The target was an HPP family protein from Pseudonocardia.

Target sequence: MHVRDVMRTGVTTVRADTPIAVAARVLVGRGHASSPVVDAEDRVVGVVSESDLLAGRVPVGGDPGEIDPEEVVAAVMTHHPFTAGPDDDLAFTVARMLENGLRALPVESGGRCVGLLSRHDVLREVARGSLQSEERWREHAGMASRDRG

Starting binder sequence: SRSRRGGREEPHPGVLQNVVGRASPELKRRLYRLKRELHKLLTFEELSEFYYEVDEAAERLRREGRSLEEIAEELLDYMEEVIRRLAAR

Structure prediction before any mutation:
């Protein structure tokens, strides 16, 4: 089973100069916890999560001394994110996600963003019994669980 | 399990953000404050290069067996020092 068999396609992406408020609307509107950040050629330059966007906005209660309403995704995103290829082995890719604490990976092909692989997408396949029982996926998940300190 | 095919060592991108994100909420807030300050001082290309170098440093410290909080504090202190030098120019 490959990343392309499980990944979401047609994902909405954002740019590094997208305002944080706009990126938040994108995530809420799509029901995704993360979005790929791409350049003008659809190359992945980052990934931004709900957590990143929330940490950038604390509008309540007089906490943040300064809030710049023009603050952009580049200020809070993860630069140089882990990515996967659509033909990558799914079990290996999931093991890497768990080992590195990643909830989502942008998927690239030919230097362009073609999708997003999330832990939810993988969990859906486990729930459907689609991962082969003799596959090494369960072994990698068990090893990754023990690596979480 | 890293010995599985494809057979290549993977770069370790995003290590700083992952390490700090798992350390403590206070360190996480400090990270985002410092990232915002750097964003004001550097071009996008310079910022990209900076995070590449910091992520490599974070991975070295992790391989040395340092705790997540020790790595986070050391790298955030470094980021703050860089900010001070850039602001003083």
């Amino acid at each position: 089973m490959h990343v392309r068999d499980v990944m979401r396609t047609g994902v909405t992406t954002v740019r590094a100069d997208t305002p944080i408020a706009v990126a938040a609307r994108v995530l809420v509107g799509r029901g995704h916890a993360s979005s790929p950040v791409v350049d003008a050629e659809d190359r992945v330059v980052g990934v931004v999560s709900e957590s990143d966007l929330l940490a950038g906005r604390v509008p309540v209660g007089g906490d943040p001394g300064e809030i710049d309403p023009e603050e952009v995704v580049a200020a809070v995103m993860t630069h140089h994110p882990f990515t996967a290829g659509p033909d990558d082995d799914l079990a290996f890719t999931v093991a890497r996600m768990l080992e590195n604490g990643l909830r989502a990976l942008p998927v690239e092909s030919g230097g362009r963003c073609v999708g997003l692989l999330s832990r939810h997408d993988v969990l859906r396949e486990v729930a459907r019994g689609s991962l082969q029982s003799e596959e090494r996926w369960r072994e990698h998940a068990g090893m990754a669980s023990r690596d979480r300190g | 399990s890293r010995s599985r095919r494809g057979g290549r060592e993977e770069p370790h991108p995003g290590v700083l953000q992952n390490v700090v994100g798992r350390a403590s909420p206070e360190l996480k807030r400090r990270l985002y404050r410092l990232k915002r300050e750097l964003h004001k001082l550097l071009t996008f290309e310079e910022l990209s290069e900076f995070y590449y170098e910091v992520d490599e440093a974070a991975e070295r410290l992790r391989r040395e067996g340092r705790s997540l909080e020790e790595i986070a504090e050391e790298l955030l202190d470094y980021m703050e020092e860089v900010i001070r030098r850039l602001a003083a120019r």

Every structure here was predicted, and every binding outcome was inferred from those predictions rather than measured.

## Variant 1: Y32F+K35M

Both mutations lay in helix 2 of the starting minibinder, the first working design. Y32 had hydrogen-bonded to target D52 and rested against target D52, A55 and V76. K35 had lain across target A75 and V76 and hydrogen-bonded to the backbone of target M77. The predicted effect on target engagement was a large reduction.

The variant could not be placed reliably on the target. Each mutation preserved bulk but removed a hydrogen-bonding group, suggesting that shape alone was insufficient at one or both positions.

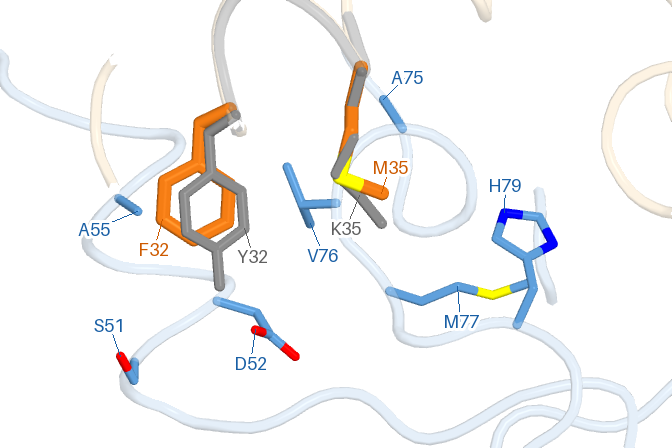
Y32F+K35M overlaid on the earlier pose near target D52, V76 and M77, with old side chains gray, new ones orange and target residues blue. Throughout, dashed lines are the polar contacts of just the one model drawn; a bond that most other predictions lack is treated as absent in the text.

## Variant 2: R4Q+N18Y

R4, in the binder's N-terminal loop, had no stable partner, while N18 in helix 1 only grazed target N100 and L102. Per the model, binding after R4Q+N18Y moved neither up nor down, and the working design was retained.

Y18 settled against target N100 and G101, and the pose shifted. Binder K35 gained a hydrogen bond to the backbone of target V76, but binder P13 left target P81 and binder Q17 lost its bond to target D52. The gains and losses plausibly cancelled.

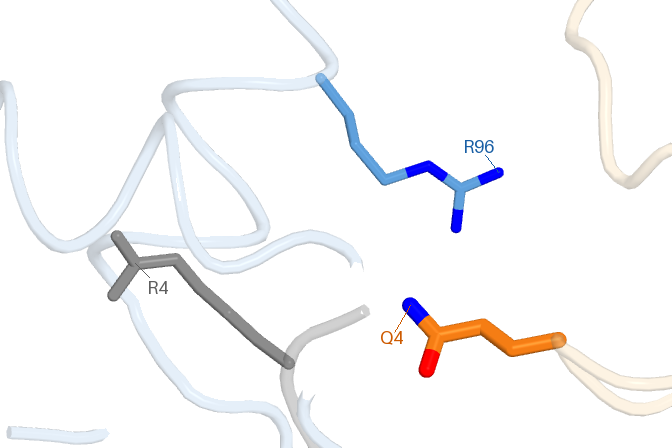
R4Q near target R96, with the old binder overlaid on the new pose.

## Variant 3: R36N+Y51Q

R36 in helix 2 had formed a salt bridge with target E71, touched target G56 and hydrogen-bonded to the backbone of target A55. Y51 in helix 3 had leaned on target H79. For R36N+Y51Q, the model expected binding to fall, and the pair was dropped.

No dependable pose emerged. Asparagine lacks arginine's reach and charge, and glutamine offers histidine no aromatic face, so either mutation could have contributed.

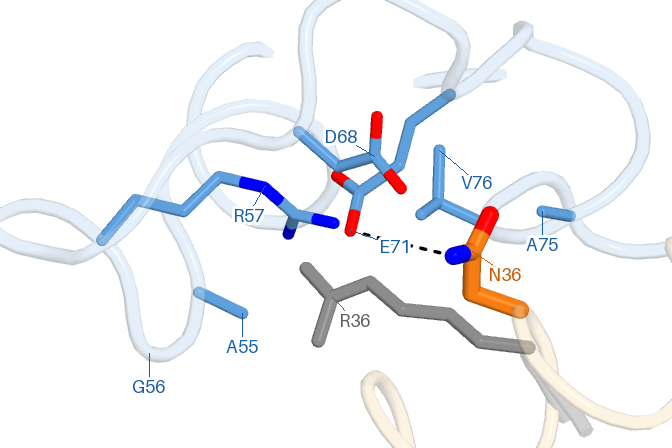
R36N near target A55, G56 and E71.

## Variant 4: R4S+Y32R

This variant changed the free loop residue R4 together with Y32, the partner of target D52, A55 and V76. Predicted target engagement was reduced relative to the working design, which stayed unchanged.

R32 touched only target A55, the pose moved, and binder S48 lost a hydrogen bond to target H80. Although arginine can pair with aspartate, no salt bridge to target D52 appeared. Tyrosine's rigid ring probably positioned a hydrogen-bond donor in a way that the flexible arginine did not.

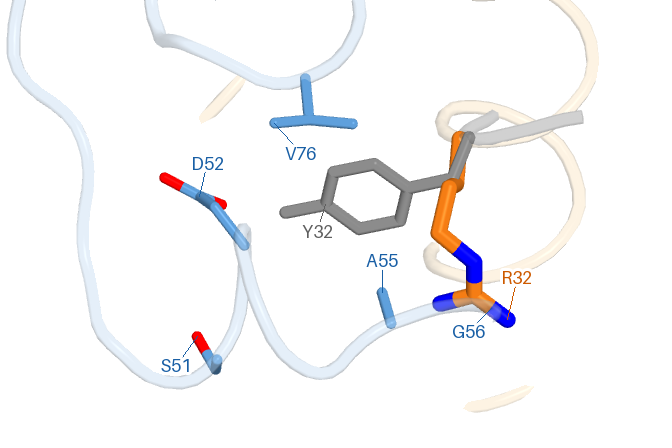
Y32R near target D52, A55 and V76.

## Variant 5: S1V+Q17H

S1, at the binder's N-terminus, had made no lasting contact. Q17 in helix 1 had hydrogen-bonded to target D52, T78 and the backbone of V76. Modelled binding after S1V+Q17H stayed about level, and neither mutation was kept.

In a shifted pose, V1 brushed target D88, while H17 still bonded to target D52 and rested on target T78. Histidine apparently preserved enough of glutamine's role, even without the other hydrogen bonds.

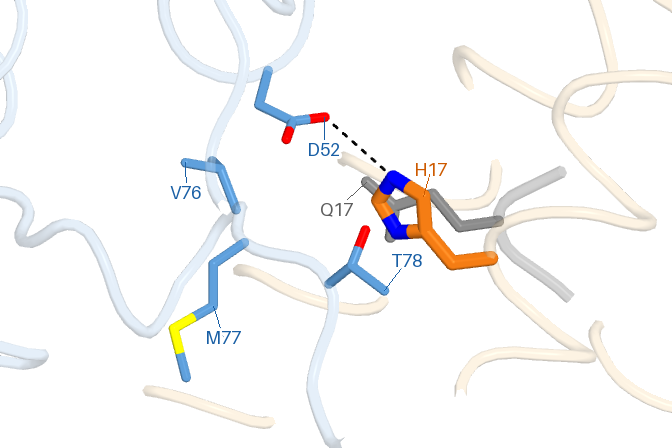
Q17H near target D52, V76 and T78.

## Variant 6: H12Y+R36P

The binder's loop residue H12 had only skimmed target N100, whereas R36 had engaged target A55, G56 and E71. For H12Y+R36P, the model expected binding to fall sharply, and the variant was discarded.

Its position on the target was too uncertain to assign contacts. Proline lacks a backbone amide hydrogen and tends to kink helices, so it may have disturbed helix 2, which also carried Y32 and K35. A contribution from H12Y could not be excluded.

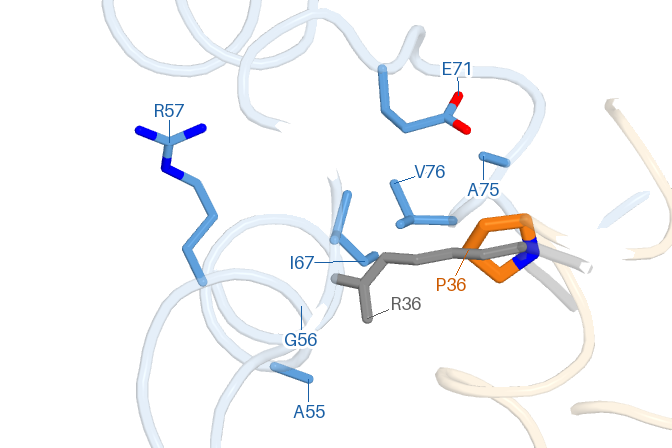
R36P near target A55, G56 and E71.

## Variant 7: E10Q+S48D

E10 in the binder's loop had no steady partner. S48 in helix 3 had hydrogen-bonded to target H80 through both backbone and side chain. Computed target engagement was comparable to that of the working design, which was retained.

D48 preserved both bonds and added packing against target H80, suggesting that another small polar residue could serve here. Elsewhere, binder G14 gained a backbone-to-backbone bond with target H80, while binder L47 lost contact with target H79.

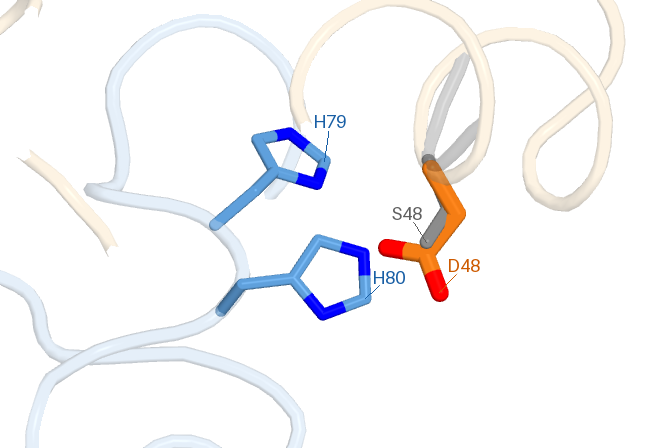
S48D beside target H79 and H80.

## Variant 8: E10V+K28R

The unengaged loop residue E10 was changed alongside K28, which had hydrogen-bonded from helix 2 to target S51. Per the model, binding after E10V+K28R moved upward, and this variant became the working design.

V10 remained free and R28 only grazed target S51. Binder Y52 gained a hydrogen bond to target H80, while binder R36 came near the like-charged target R57. The new bond may have helped, but contacts at the mutated positions did not explain the gain, and neither mutation could be credited alone.

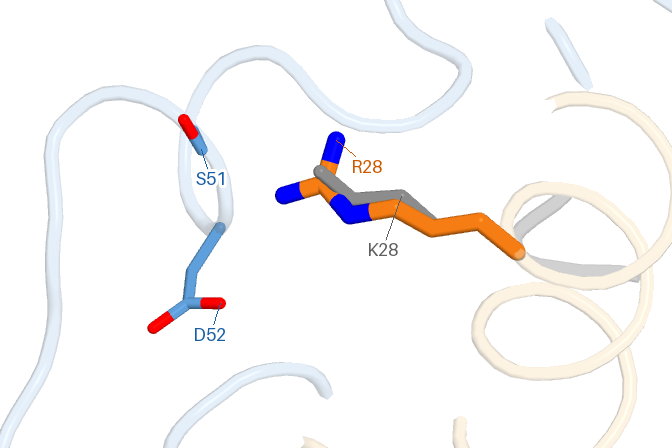
K28R near target S51 and D52.

## Variant 9: L27A+E37R

Neither L27 nor E37, both in helix 2, had touched the target consistently. For L27A+E37R, the model expected binding to rise, and both mutations were carried forward.

The new side chains also lacked partners, but the pose shifted. Binder N18 bonded to target T78, binder R62 bonded to the backbone of target E99, and binder R22 approached the like-charged target R103. Binder S48 and Y52 lost interactions with target H80. Any benefit was probably indirect, and this mixed exchange left its source unclear.

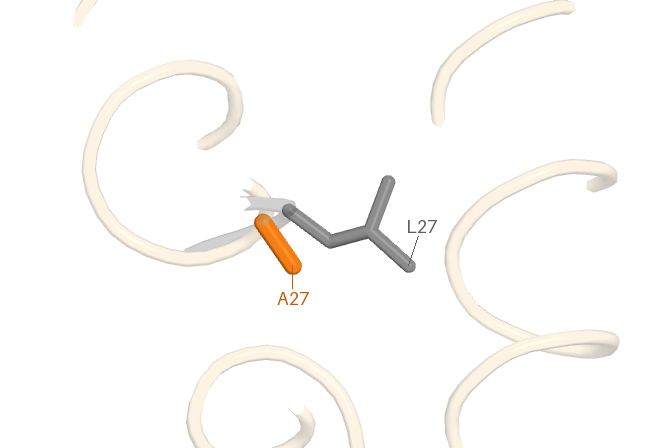
L27A, with no target residue close enough to be drawn.

## Variant 10: L16F+E59A

L16 in helix 1 and E59 in helix 3 had no persistent target contacts. Predicted target engagement improved with L16F+E59A, and the pair joined the working design.

Neither new residue engaged the target, yet the binder moved again. Its G14, Q17 and K35 gained hydrogen bonds to the target backbone at H80, H79 and V76, respectively. Binder Q17 gave up bonds to target D52 and V76, and binder N18 released target T78. The mutations may have adjusted how the helices sat together, improving their fit along this stretch of target backbone.

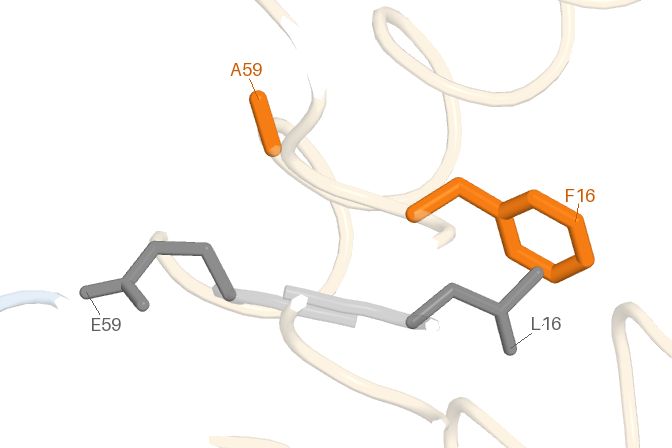
L16F+E59A, with no target residue near enough to be shown.

## Variant 11: R22N+Y51S

R22 in helix 1 had lightly touched target E99 and N100, and Y51 had rested on target H79. Per the model, binding after R22N+Y51S moved downward, so the working design stood.

N22 had no stable contact, while the new serine still met target H79. Binder Q17 traded its bond to the backbone of target H79 for bonds to target D52, V76 and T78, and binder R36 left target V76. Serine's much smaller surface may have weakened the packing, although its effect was not isolated.

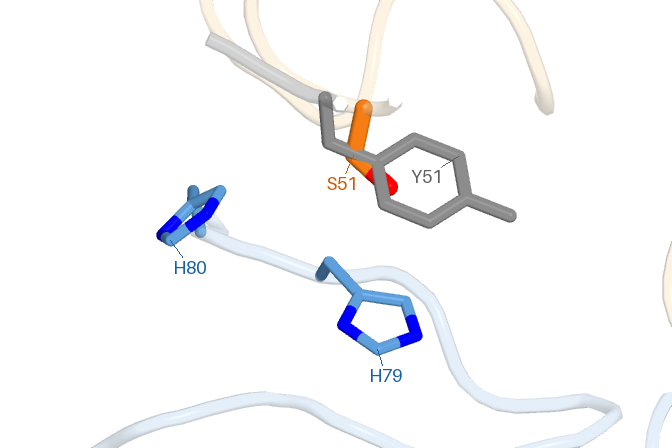
Y51S beside target H79 and H80.

## Variant 12: N18A+L47F

N18 had made glancing contacts with target F82, N100 and L102, while L47 in helix 3 had sat against target H79. For N18A+L47F, the model expected binding to fall steeply, and the pair was rejected.

A18 brushed target N100, and F47 still contacted target H79. Binder Q17 switched from the backbone of target H79 to target D52, and binder R28 and Y32 gained contacts with target S51 and V76, respectively. The larger ring might have crowded the histidine, but the contacts did not account for so large a loss.

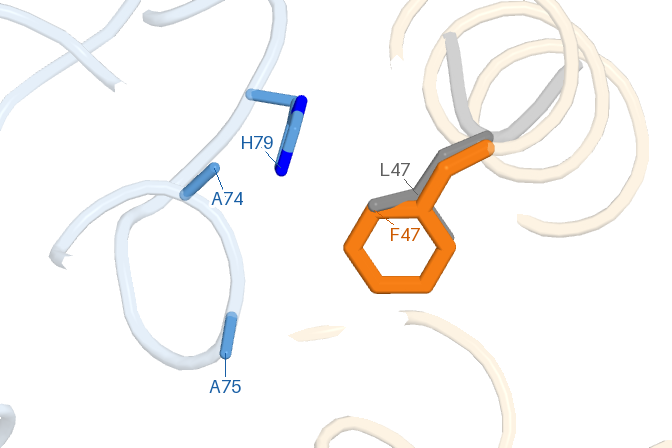
L47F near target A74, A75 and H79.

## Variant 13: K35V+Y52H

K35 had hydrogen-bonded to the backbone of target V76 and M77, and Y52 in helix 3 had lain against target H80. Predicted target engagement was greatly reduced, and neither mutation was adopted.

The model found no trustworthy arrangement for the complex. Valine, like methionine in variant 1, has no side-chain donor for backbone carbonyls. Both results pointed to a need for lysine's amino group, though each involved a second mutation.

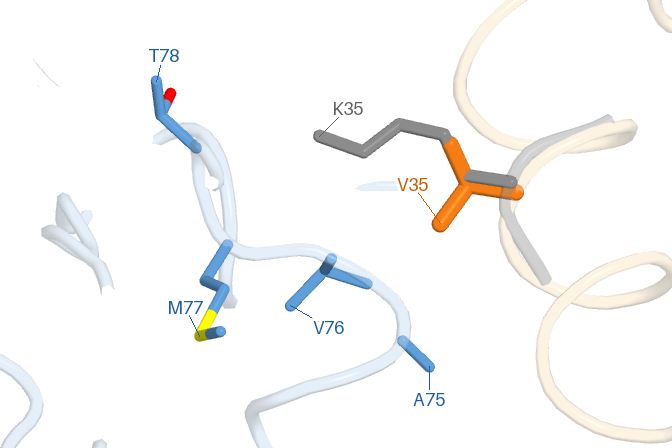
K35V overlaid on the earlier pose near target A75, V76 and M77.

## Variant 14: H12F+R36I

H12 had no steady contact in the working design. R36 had paired with target E71 and touched target V76, but also lay near the positive target R57. Per the model, binding after H12F+R36I moved neither up nor down, and the working design was kept.

F12 stayed free, I36 retained the contact with target V76, and binder R29 reached target V60. The salt bridge thus seemed dispensable here, perhaps because removing the charge also relieved repulsion from target R57.

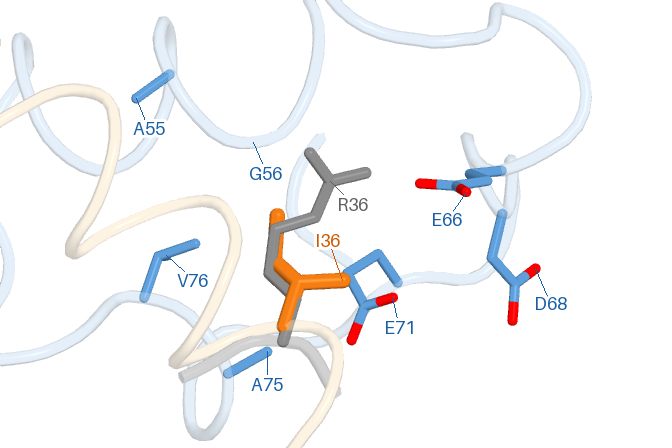
R36I near target E71, A75 and V76.

## Variant 15: R4K+R36F

The unengaged R4 was changed along with R36, the neighbor of target R57, E71 and V76. For R4K+R36F, the model expected binding to fall, and the variant was set aside.

K4 grazed target T83 and E108, while F36 contacted target I20, E71, A75 and V76. Binder V10 reached target H80, and binder Q17 exchanged its bond to the backbone of target H79 for bonds to target D52 and T78. Broader contact was no guarantee of a better fit: the rigid ring may have been harder to accommodate than isoleucine or the flexible arginine.

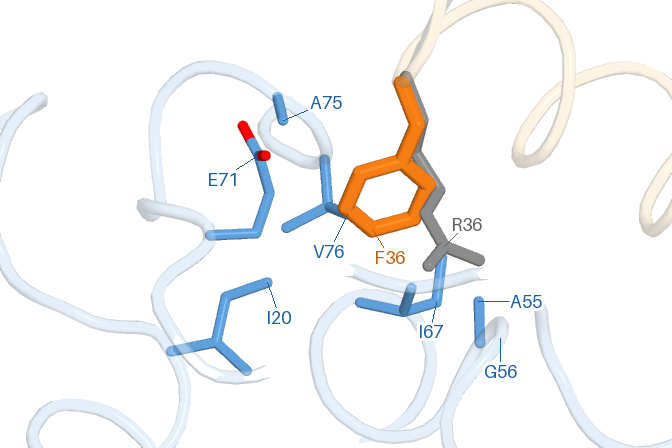
R36F near target I20, E71, A75 and V76.

## Variant 16: R2F+R5K

R2 and R5 both lay in the binder's N-terminal loop without stable partners. Computed target engagement with R2F+R5K was comparable to that of the working design, which remained in place.

F2 found no partner, and K5 lay against target E108 without a salt bridge. A contact from this probably mobile segment seemed to add little.

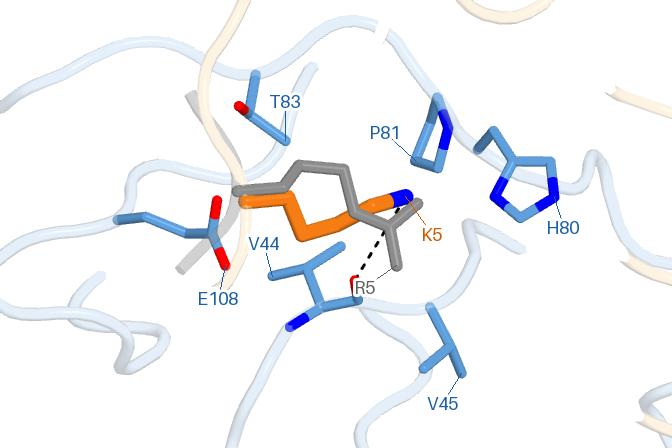
R5K near target P81, T83 and E108.

## Variant 17: Y32F+Y51L

Y32 had hydrogen-bonded to target D52 and touched target A55, while Y51 had leaned on target H79. Modelled binding after Y32F+Y51L moved far downward, and the pair was not kept.

F32 rested on target A55, G56 and V76 but lost target D52, and L51 still met target H79. Binder R29 and F44 gained contacts with target V60 and H79, respectively, while binder K35 lost its bond to the backbone of target V76. Nonpolar packing apparently could not replace the Y32 hydroxyl, consistent with variant 1, although losing the ring at binder position 51 may also have mattered.

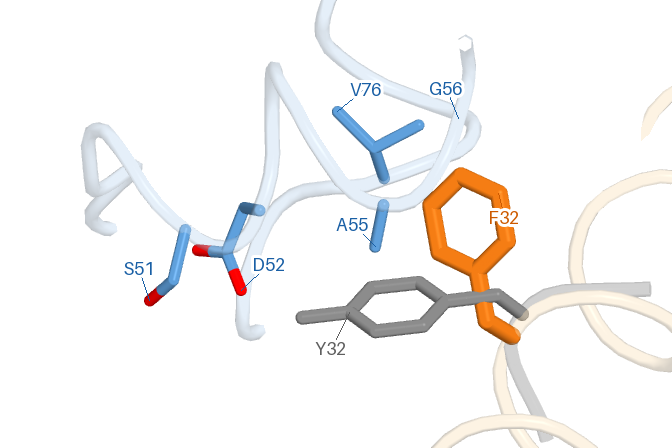
Y32F near target D52, A55, G56 and V76.

## The final design

The best design was variant 10, carrying E10V+L16F+L27A+K28R+E37R+E59A. Its predicted binding was far better than that of the starting binder, and its interface was modelled with confidence.

Final binder sequence: SRSRRGGREVPHPGVFQNVVGRASPEARRRLYRLKRRLHKLLTFEELSEFYYEVDEAAARLRREGRSLEEIAEELLDYMEEVIRRLAAR

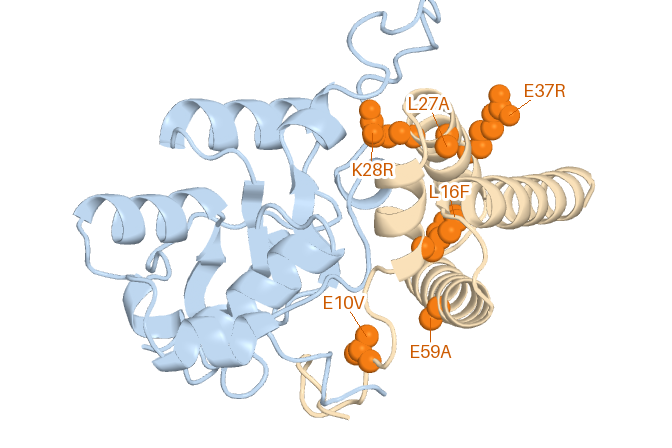
The whole final complex, with the target pale blue, the binder pale orange and side chains that differ from the start shown as orange spheres.

## What the target wanted

The predictions favored preserving the main contact residues and varying their surroundings. None of the retained mutations supplied a firm target contact, so they probably acted through the binder's shape or pose, and all arrived in pairs.

In helix 2, the favored residues were tyrosine at 32, offering a hydroxyl to target D52, and lysine at 35, bonding to the backbone of target V76 and M77. Position 36 accepted arginine or isoleucine against target V76. Nearer the N-terminus, binder G14 and Q17 bonded to the backbone of target H80 and H79, and histidine had been tolerated at 17 in the starting design.

In helix 3, the predictions favored leucine at 47 and tyrosine at 51 against target H79, with serine or aspartate at 48 and tyrosine at 52 against target H80. Binder F44 covered a nonpolar patch of target A16, V45, A74 and M77. Binder P13 met target F82, binder H39 met target A74 and A75, and binder K40 paired with target D68, but these positions, like 14 and 44, were never varied.

With the caution that no mutation was tested alone, the predictions argued against removing the hydrogen-bonding groups at binder positions 32 and 35, replacing the ring at 51, enlarging 47, or placing proline, asparagine or phenylalanine at 36.